# Substitutions at an antibody–transferase interface

The target was a nucleotide-diphospho-sugar transferase domain-containing protein from Verrucomicrobiota.

Target sequence: MRDYLTSHPTGRQLGLIMCLPLAESAMYVDADVLFYPGARELARLVASESSSASFLQDCQFAGDTRLIRAEREKQTPVNTGFLILRKPLDWSLGVARFLELEGAPSFFTNQTITHLVMHANGANALTREKFILELDDQCDYGDRHANADVAIRHYVNPVRHKFWTSLFP

Starting antibody Fv, numbered sequentially along each chain: VH: EVKLEESGGGLVQPGGSMKLSCVASGITFNYYAFSWVRQSPEKGLEWVAEIKNKLSRSATHYAASVKGRFTISRDDSKSSVYLQMNNLRPEDTGIYYCTTGSSKYVPLAYWGQGTSLTVSS VL: DIVLTQSPASLAVSLGQRATISCRASESLEYNGIAFLNWFQQRPGQPPKLLIYAADIRESGVPARFSGSGSGTDFSLNIHPMEEDDTAMYFCQQNLKYPYTFGGGTKLEIK

Co-folded model of the target and the binder:
């Protein structure tokens, strides 16, 4: 696991999240996330939530199924493109599942470890109305979700082309 | 165990219509996207259509060869996916499979047994 | 549309030996370190069964004798050692871009 956390491209991302100093809350944000005017409420969300963490919801489970033991574990899928970390998390479930992994870690492994750990620590899902990860406008000309009520949108592969066009509505 | 059961295939004349059904079990249906994939000796395996899950607002995508003629839909209360096929052509002949993903990056992980469609005069 | 070209179209391999099937894509299937290339096995009268996803990750329940490799536009499926149950058609498939597309297939038999 140490080599994964220090050498693998997405393993280094996980290692950073696991090792964050927690004297204060932290946000983890991918480079393909845009902030919108609805993001004014973020400081309040960081300060006022009683949960250890909050996470961006994915539209569907997007992980390493080798780490999953039941269908129910795929529910409320976590996307690592946006995380609010308020308190230290107990990573023991994620470490245990990683050590049971047959074969090499994949690009998906870090998100699935984070997903399992977020749920094991009682993390809150961020509302899909303000924290957007949607693919429903993939083939549309415009960005269906670019408006003032939105806090953020994560522009994953199928909609990555909209990142640039959404900077200049 | 994930199970997908197709039905509704058969013989139809060119220009006719047919509706295929797929019932899914062993998954939390609302979280899954579904596709139809067809297979014929002439064209091999050909992806036909996809419907995203409810969280992705059930967005649809179509192969160019069927766009405007075929409509994919879902009824989450019945754990069912449908393919309405209109203005059928002989080249639509084949075995139609219902498919779903194990994750959004692996969209064709699970397959049904297929239902046969023949478009012939 | 991304075209996938498989070779050979047919392959006969002795029991216990290595079978290698190639798939070439008309454009790169990689994005953010993920290769969007999958391998399927289809036995006569059965639907396709997923073997390998993301070029090199075995699907749950698939024997270790199946392995995938490759990157960019060039990919391979390896079966070693070859067993009688491995007689089937094999297809590569991409899901980087709509429409999802399949290779033409490779028929694998015992020599």

All structures, and all gains or losses in binding, were computed rather than measured.

## CDR-H3 and CDR-L1

The first mutant combined heavy-chain H:Y105A with light-chain L:N32L. H:Y105 had rested against A62 and F108 (target residues carry no prefix), while L:N32 had only grazed F107, N157 and R160. The mutant came out far behind in the prediction, so the starting design remained the reference, the best so far and the basis for the next mutant. No reliable binding pose emerged. Losing the tyrosine ring was a plausible cause, though neither substitution was tested alone.

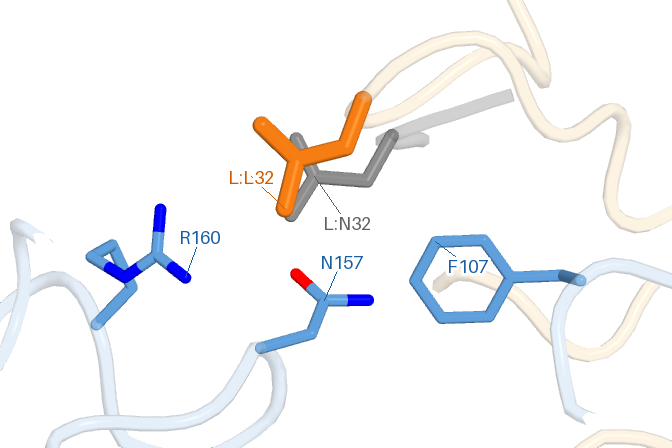
L:N32L near F107, N157 and R160, with the old side chain gray, the new one orange and target residues blue. In every panel, a dashed line is a polar contact in that particular model; the text follows the consensus of the predictions, so the two can differ.

H:V106R and L:F36R replaced a valine with no lasting target contact and a phenylalanine that brushed N157. By the model, this mutant was much less likely to bind, and its placement was uncertain. The old contacts explained little; the arginines may have disturbed the antibody's own packing.

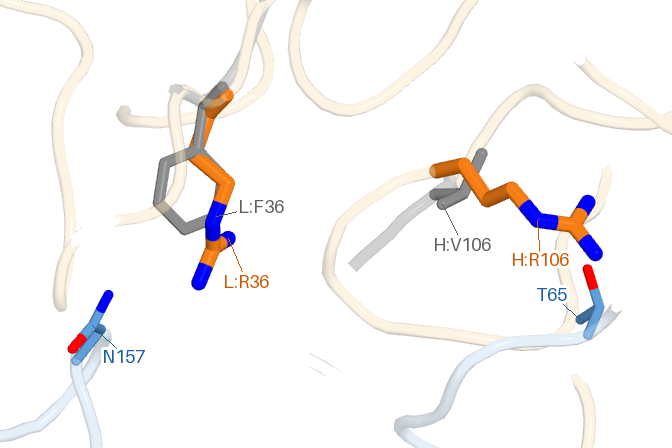
H:V106R and L:F36R, overlaid on the reference pose, with T65 and N157.

## The CDR1 loops

H:Y32D removed a tyrosine that lay against E71 and hydrogen-bonded to both E71 and K74. The mutant was expected to be a weaker binder. It had no dependable pose, but aspartate was probably too short to replace those contacts and may have been repelled by E71.

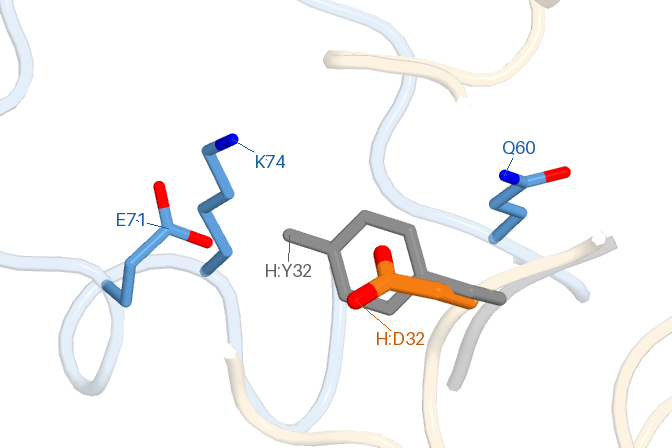
H:Y32D with Q60, E71 and K74.

Next came L:N32D, at the asparagine skirting F107, N157 and R160, and L:I34Y, at an isoleucine touching F107 and F108. The pair came out ahead in the prediction and became the reference. L:D32 formed a salt bridge with R160 and leaned on F107, while L:Y34 kept the F108 contact. Pairing an acid with the arginine probably helped, although the tyrosine could also have contributed.

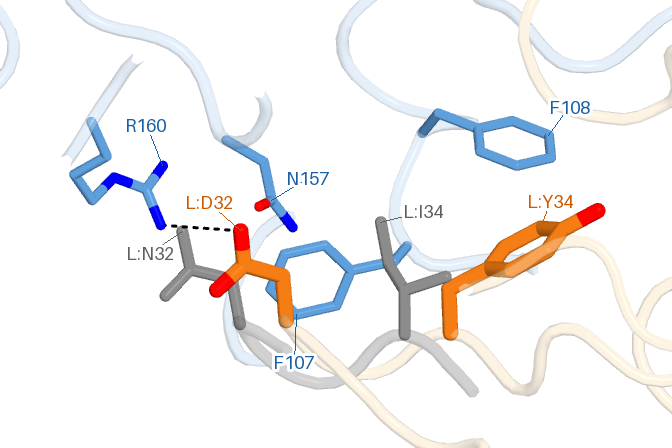
L:N32D and L:I34Y with F107, F108, N157 and R160.

H:Y32H, H:S103Y and L:Y31S changed, respectively, the partner of E71 and K74, a serine against F61, and a tyrosine that touched N157 and hydrogen-bonded to R160. A far weaker binder was expected, and the model could not place it reliably. Lost tyrosine contacts or crowding near F61 could have been responsible.

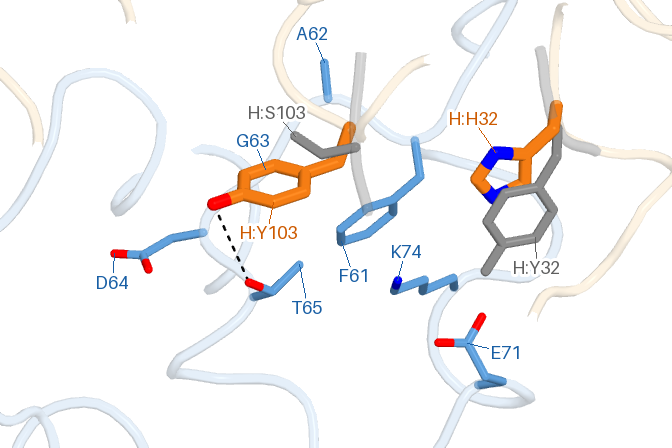
H:S103Y and H:Y32H with target residues including F61, E71 and K74.

L:Y31F altered the same neighbor of N157 and R160, together with L:G33Y and L:Y98L, whose old residues had scarcely reached F107 and Q138, respectively. The model rated this mutant more likely to bind, and all three substitutions were carried forward. L:F31 lay against N157 and R160, L:Y33 reached P9, and L:L98 skimmed Q138 and C139. Elsewhere, H:H61 met C139 and L:Y34 met F107, while H:R57 lost its packing against D136 and L:Y53 its hydrogen bond to T65. Broader nonpolar contact may have outweighed the lost hydrogen bonding.

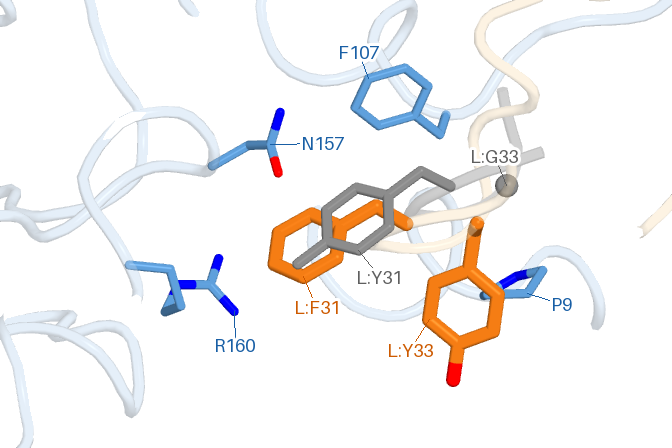
L:Y31F and L:G33Y with P9, F107, N157 and R160.

L:F31D, L:D32F and L:Y33I then replaced the ring on N157 and R160, the acid bridging to R160 close to the target's own D32, and the ring on P9. The mutant came out about level in the prediction, leaving the reference unchanged. L:D31 took over the salt bridge and hydrogen-bonded to N157, L:F32 met F107, and L:I33 touched P9 and F107. The loop apparently could supply its acid from either position.

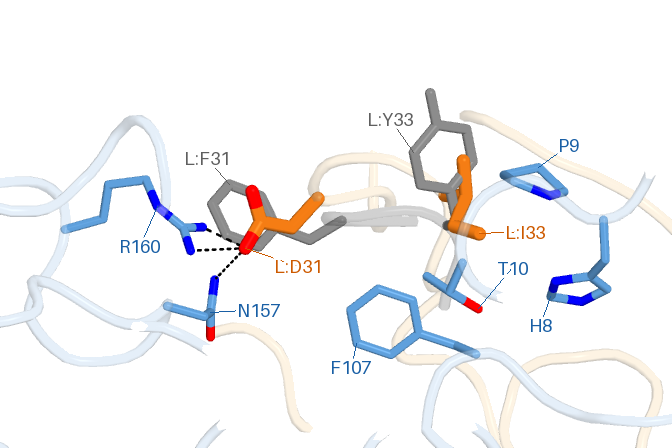
L:F31D and L:Y33I with target residues including P9, F107, N157 and R160.

## Around the target's D58–A62 loop and E134–D136

H:S103L, H:K104N and L:Y34S were made together. H:S103 had touched F61, and L:Y34 had covered F107 and F108. H:K104 had formed a salt bridge with D58, lain along Q60 and A62, and shared a backbone hydrogen bond with F61. The mutant fell far behind in the prediction, without a trustworthy pose. Losing both a charge pair and aromatic packing was a likely cause.

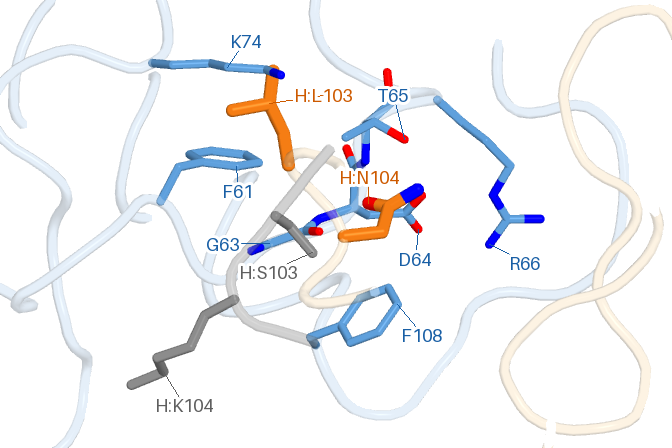
H:K104N and H:S103L, overlaid on the reference pose, with target residues including F61, K74 and F108.

H:S56R enlarged a serine that lightly touched C59, E134 and D136. This alone made binding much less likely, by the model, and no convincing complex formed. Despite the nearby acids, there was perhaps too little room for arginine.

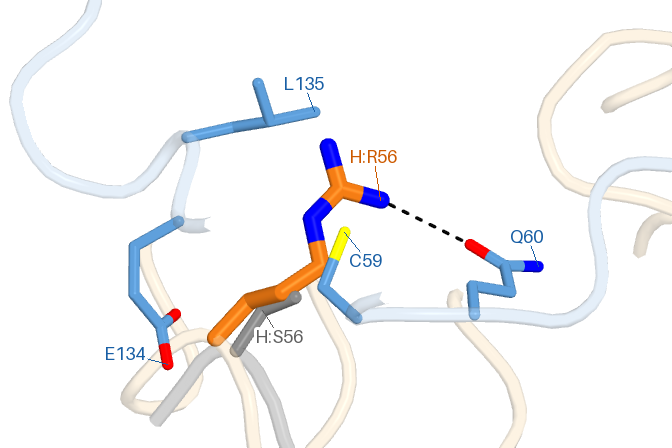
H:S56R with C59, Q60, E134 and L135.

H:Y31E replaced a ring resting on Q75, and L:Y53K a framework tyrosine at the fringe of T65, R66 and F108. The expected result was a weaker binder. H:E31 only grazed Q60 and Q75, and L:K53 only T65; H:H61 left Q138, though L:D32 regained F107. Flexible charged side chains seemed poor substitutes for the flat rings.

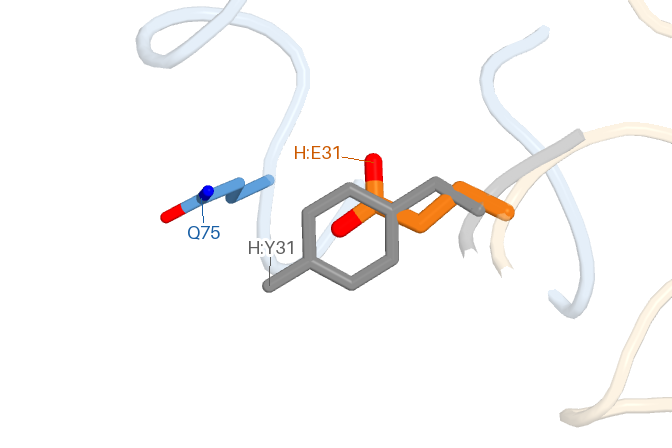
H:Y31E beside Q75.

H:S56R, beside C59, E134 and D136, returned with H:A59K and L:Y33W, at positions that had contacted D136 and P9, respectively. The prediction put this mutant far behind and left its pose unresolved. H:S56R could have sufficed for that, so little was learned about the other two.

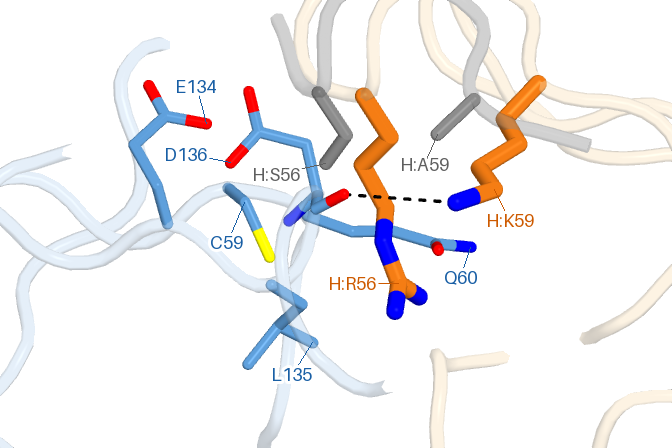
H:S56R and H:A59K with C59, Q60, E134, L135 and D136.

H:R57V removed an arginine that formed salt bridges with E134 and D136. The mutant was less likely to bind, by the model. Valine made only marginal contact with D136, suggesting that this acidic patch needed a long, positive side chain.

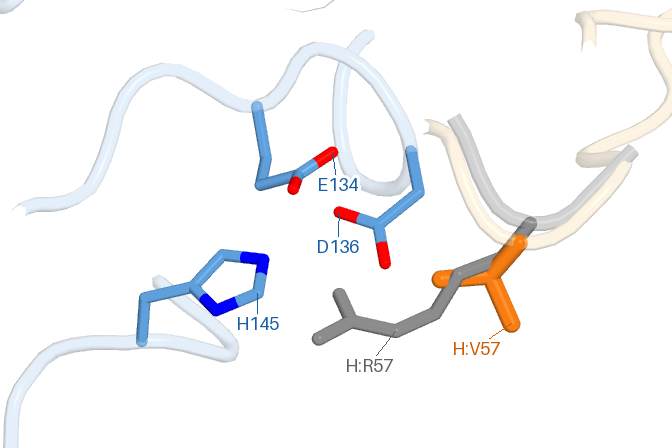
H:R57V with E134, D136 and H145.

H:R57L changed the same arginine, alongside H:Y31H at the Q75 contact and L:D32K at the bridge to R160. This combination was expected to be a much weaker binder. H:H31 still met Q75, and H:L57 rested on D136 without pairing its charge. L:K32 touched F107 and bridged to the target's D32, but sat near the positive R160. The new bridge apparently could not offset that repulsion and the lost charge pairs.

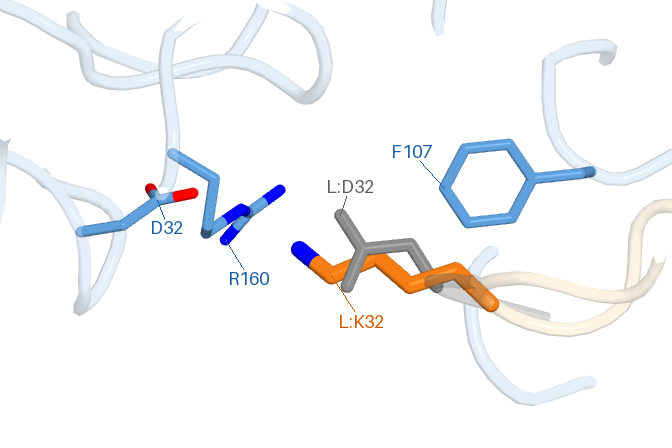
L:D32K with the target's D32, F107 and R160.

H:N53Q lengthened a residue hydrogen-bonded to the C59 backbone, while H:R57K exchanged the partner of E134 and D136. The mutant came out behind in the prediction. H:Q53 kept its bond and added packing against C59 and Q60, but H:K57 hardly reached the acids, and H:L55 lost its backbone hydrogen bond to R128. Arginine's reach and forked tip may have mattered beyond its charge, though H:N53Q could have shared the blame.

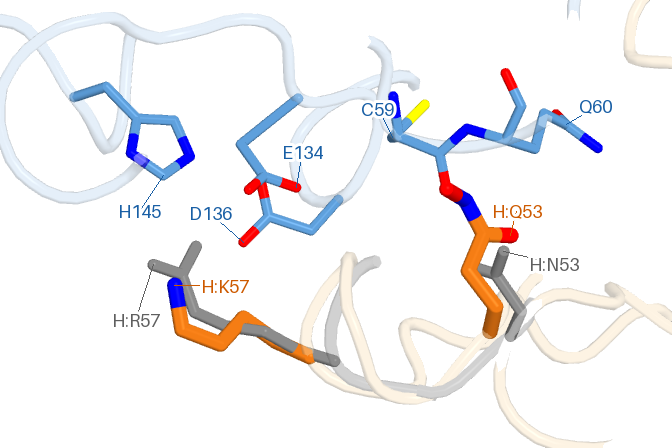
H:N53Q and H:R57K with C59, Q60, E134, D136 and H145.

## CDR-H1 and the surface near L135

H:A33W put a large ring in place of an alanine that just reached Q60. The mutant was expected to be a stronger binder and became the reference. Tryptophan nestled against C59, Q60 and L135, probably filling space that alanine had left empty. H:Y31 also gained contact with K74, H:S56 hydrogen-bonded to the C59 backbone, and H:K104 traded packing against Q60 for a backbone hydrogen bond.

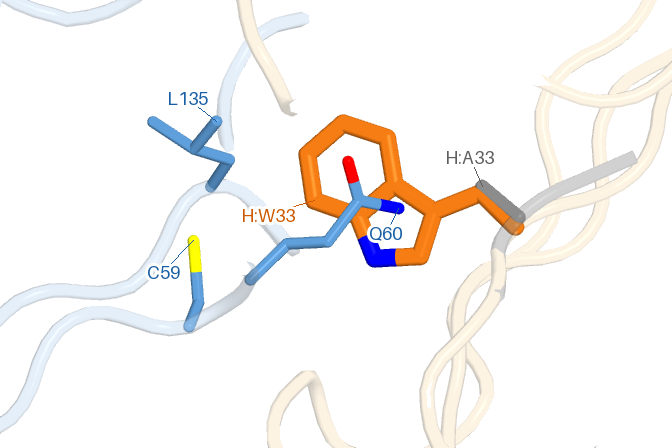
H:A33W with C59, Q60 and L135.

H:W33S then swapped that ring on C59, Q60 and L135 for a small polar side chain. By the model, binding became less likely. Serine only brushed Q60, the new H:Y31 and H:S56 contacts disappeared, and H:T28 lost a backbone hydrogen bond to E71. With alanine and serine both trailing tryptophan, bulk appeared to matter here.

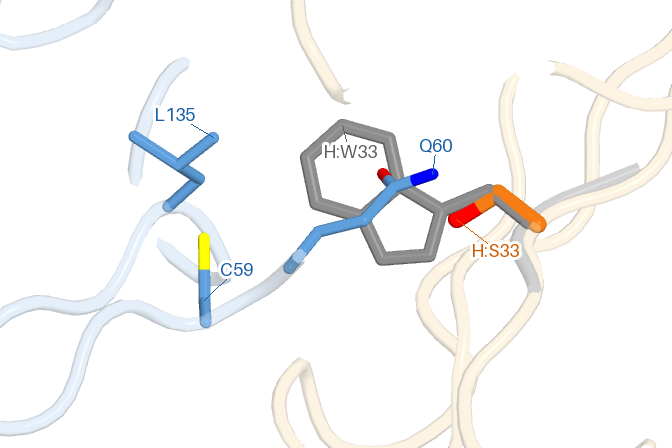
H:W33S with C59, Q60 and L135.

H:T28G and H:A59I replaced a threonine bonded to E71 through backbone and side chain, and an alanine against D136. They came out far behind in the prediction. H:G28 scarcely touched E71, H:I59 stayed against D136, and the H:Y31–K74, H:S56–C59 and L:L98–Q138 contacts were lost. Glycine may have loosened CDR-H1, or isoleucine may have nudged the surfaces apart.

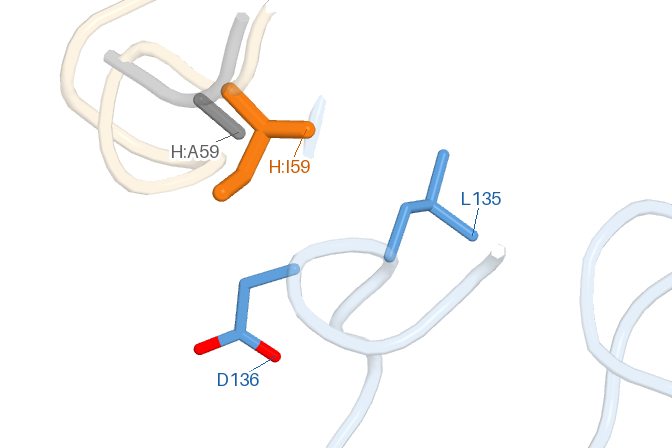
H:A59I with L135 and D136.

## The whole interface

The best design carried H:A33W, L:Y31F, L:N32D, L:G33Y, L:I34Y and L:Y98L. It came out far ahead of the start in the prediction, with a confidently modelled interface.

Final sequence: VH: EVKLEESGGGLVQPGGSMKLSCVASGITFNYYWFSWVRQSPEKGLEWVAEIKNKLSRSATHYAASVKGRFTISRDDSKSSVYLQMNNLRPEDTGIYYCTTGSSKYVPLAYWGQGTSLTVSS VL: DIVLTQSPASLAVSLGQRATISCRASESLEFDYYAFLNWFQQRPGQPPKLLIYAADIRESGVPARFSGSGSGTDFSLNIHPMEEDDTAMYFCQQNLKLPYTFGGGTKLEIK

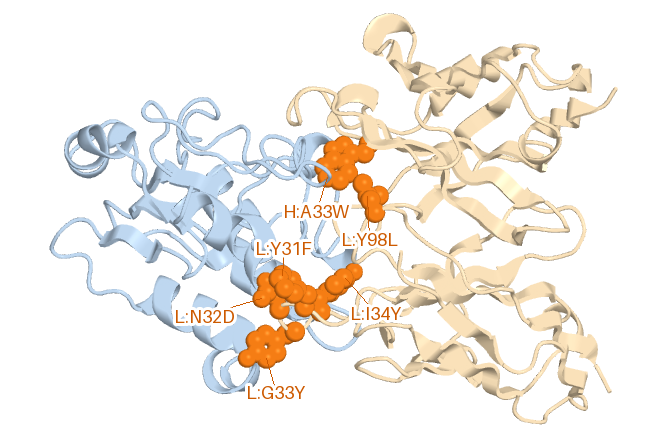
The final complex, with the target pale blue, the binder pale orange and side chains that differ from the start as orange spheres.

The predictions favored aromatic packing combined with matched charges. The clearest single-substitution evidence supported tryptophan at H:33 against C59, Q60 and L135, tyrosine at H:32 beside E71 and K74, and arginine at H:57 facing E134 and D136. Combined substitutions suggested keeping H:K104 for D58, H:T28 for E71, rings at H:105 and L:34 over F107 and F108, and an acid at L:31 or L:32 for R160.

The predictions disfavored arginine at H:56, aspartate at H:32, small residues at H:33 and shorter replacements for H:R57. Less certainly, they argued against enlarging H:A59 or H:S103, or placing a positive charge beside R160.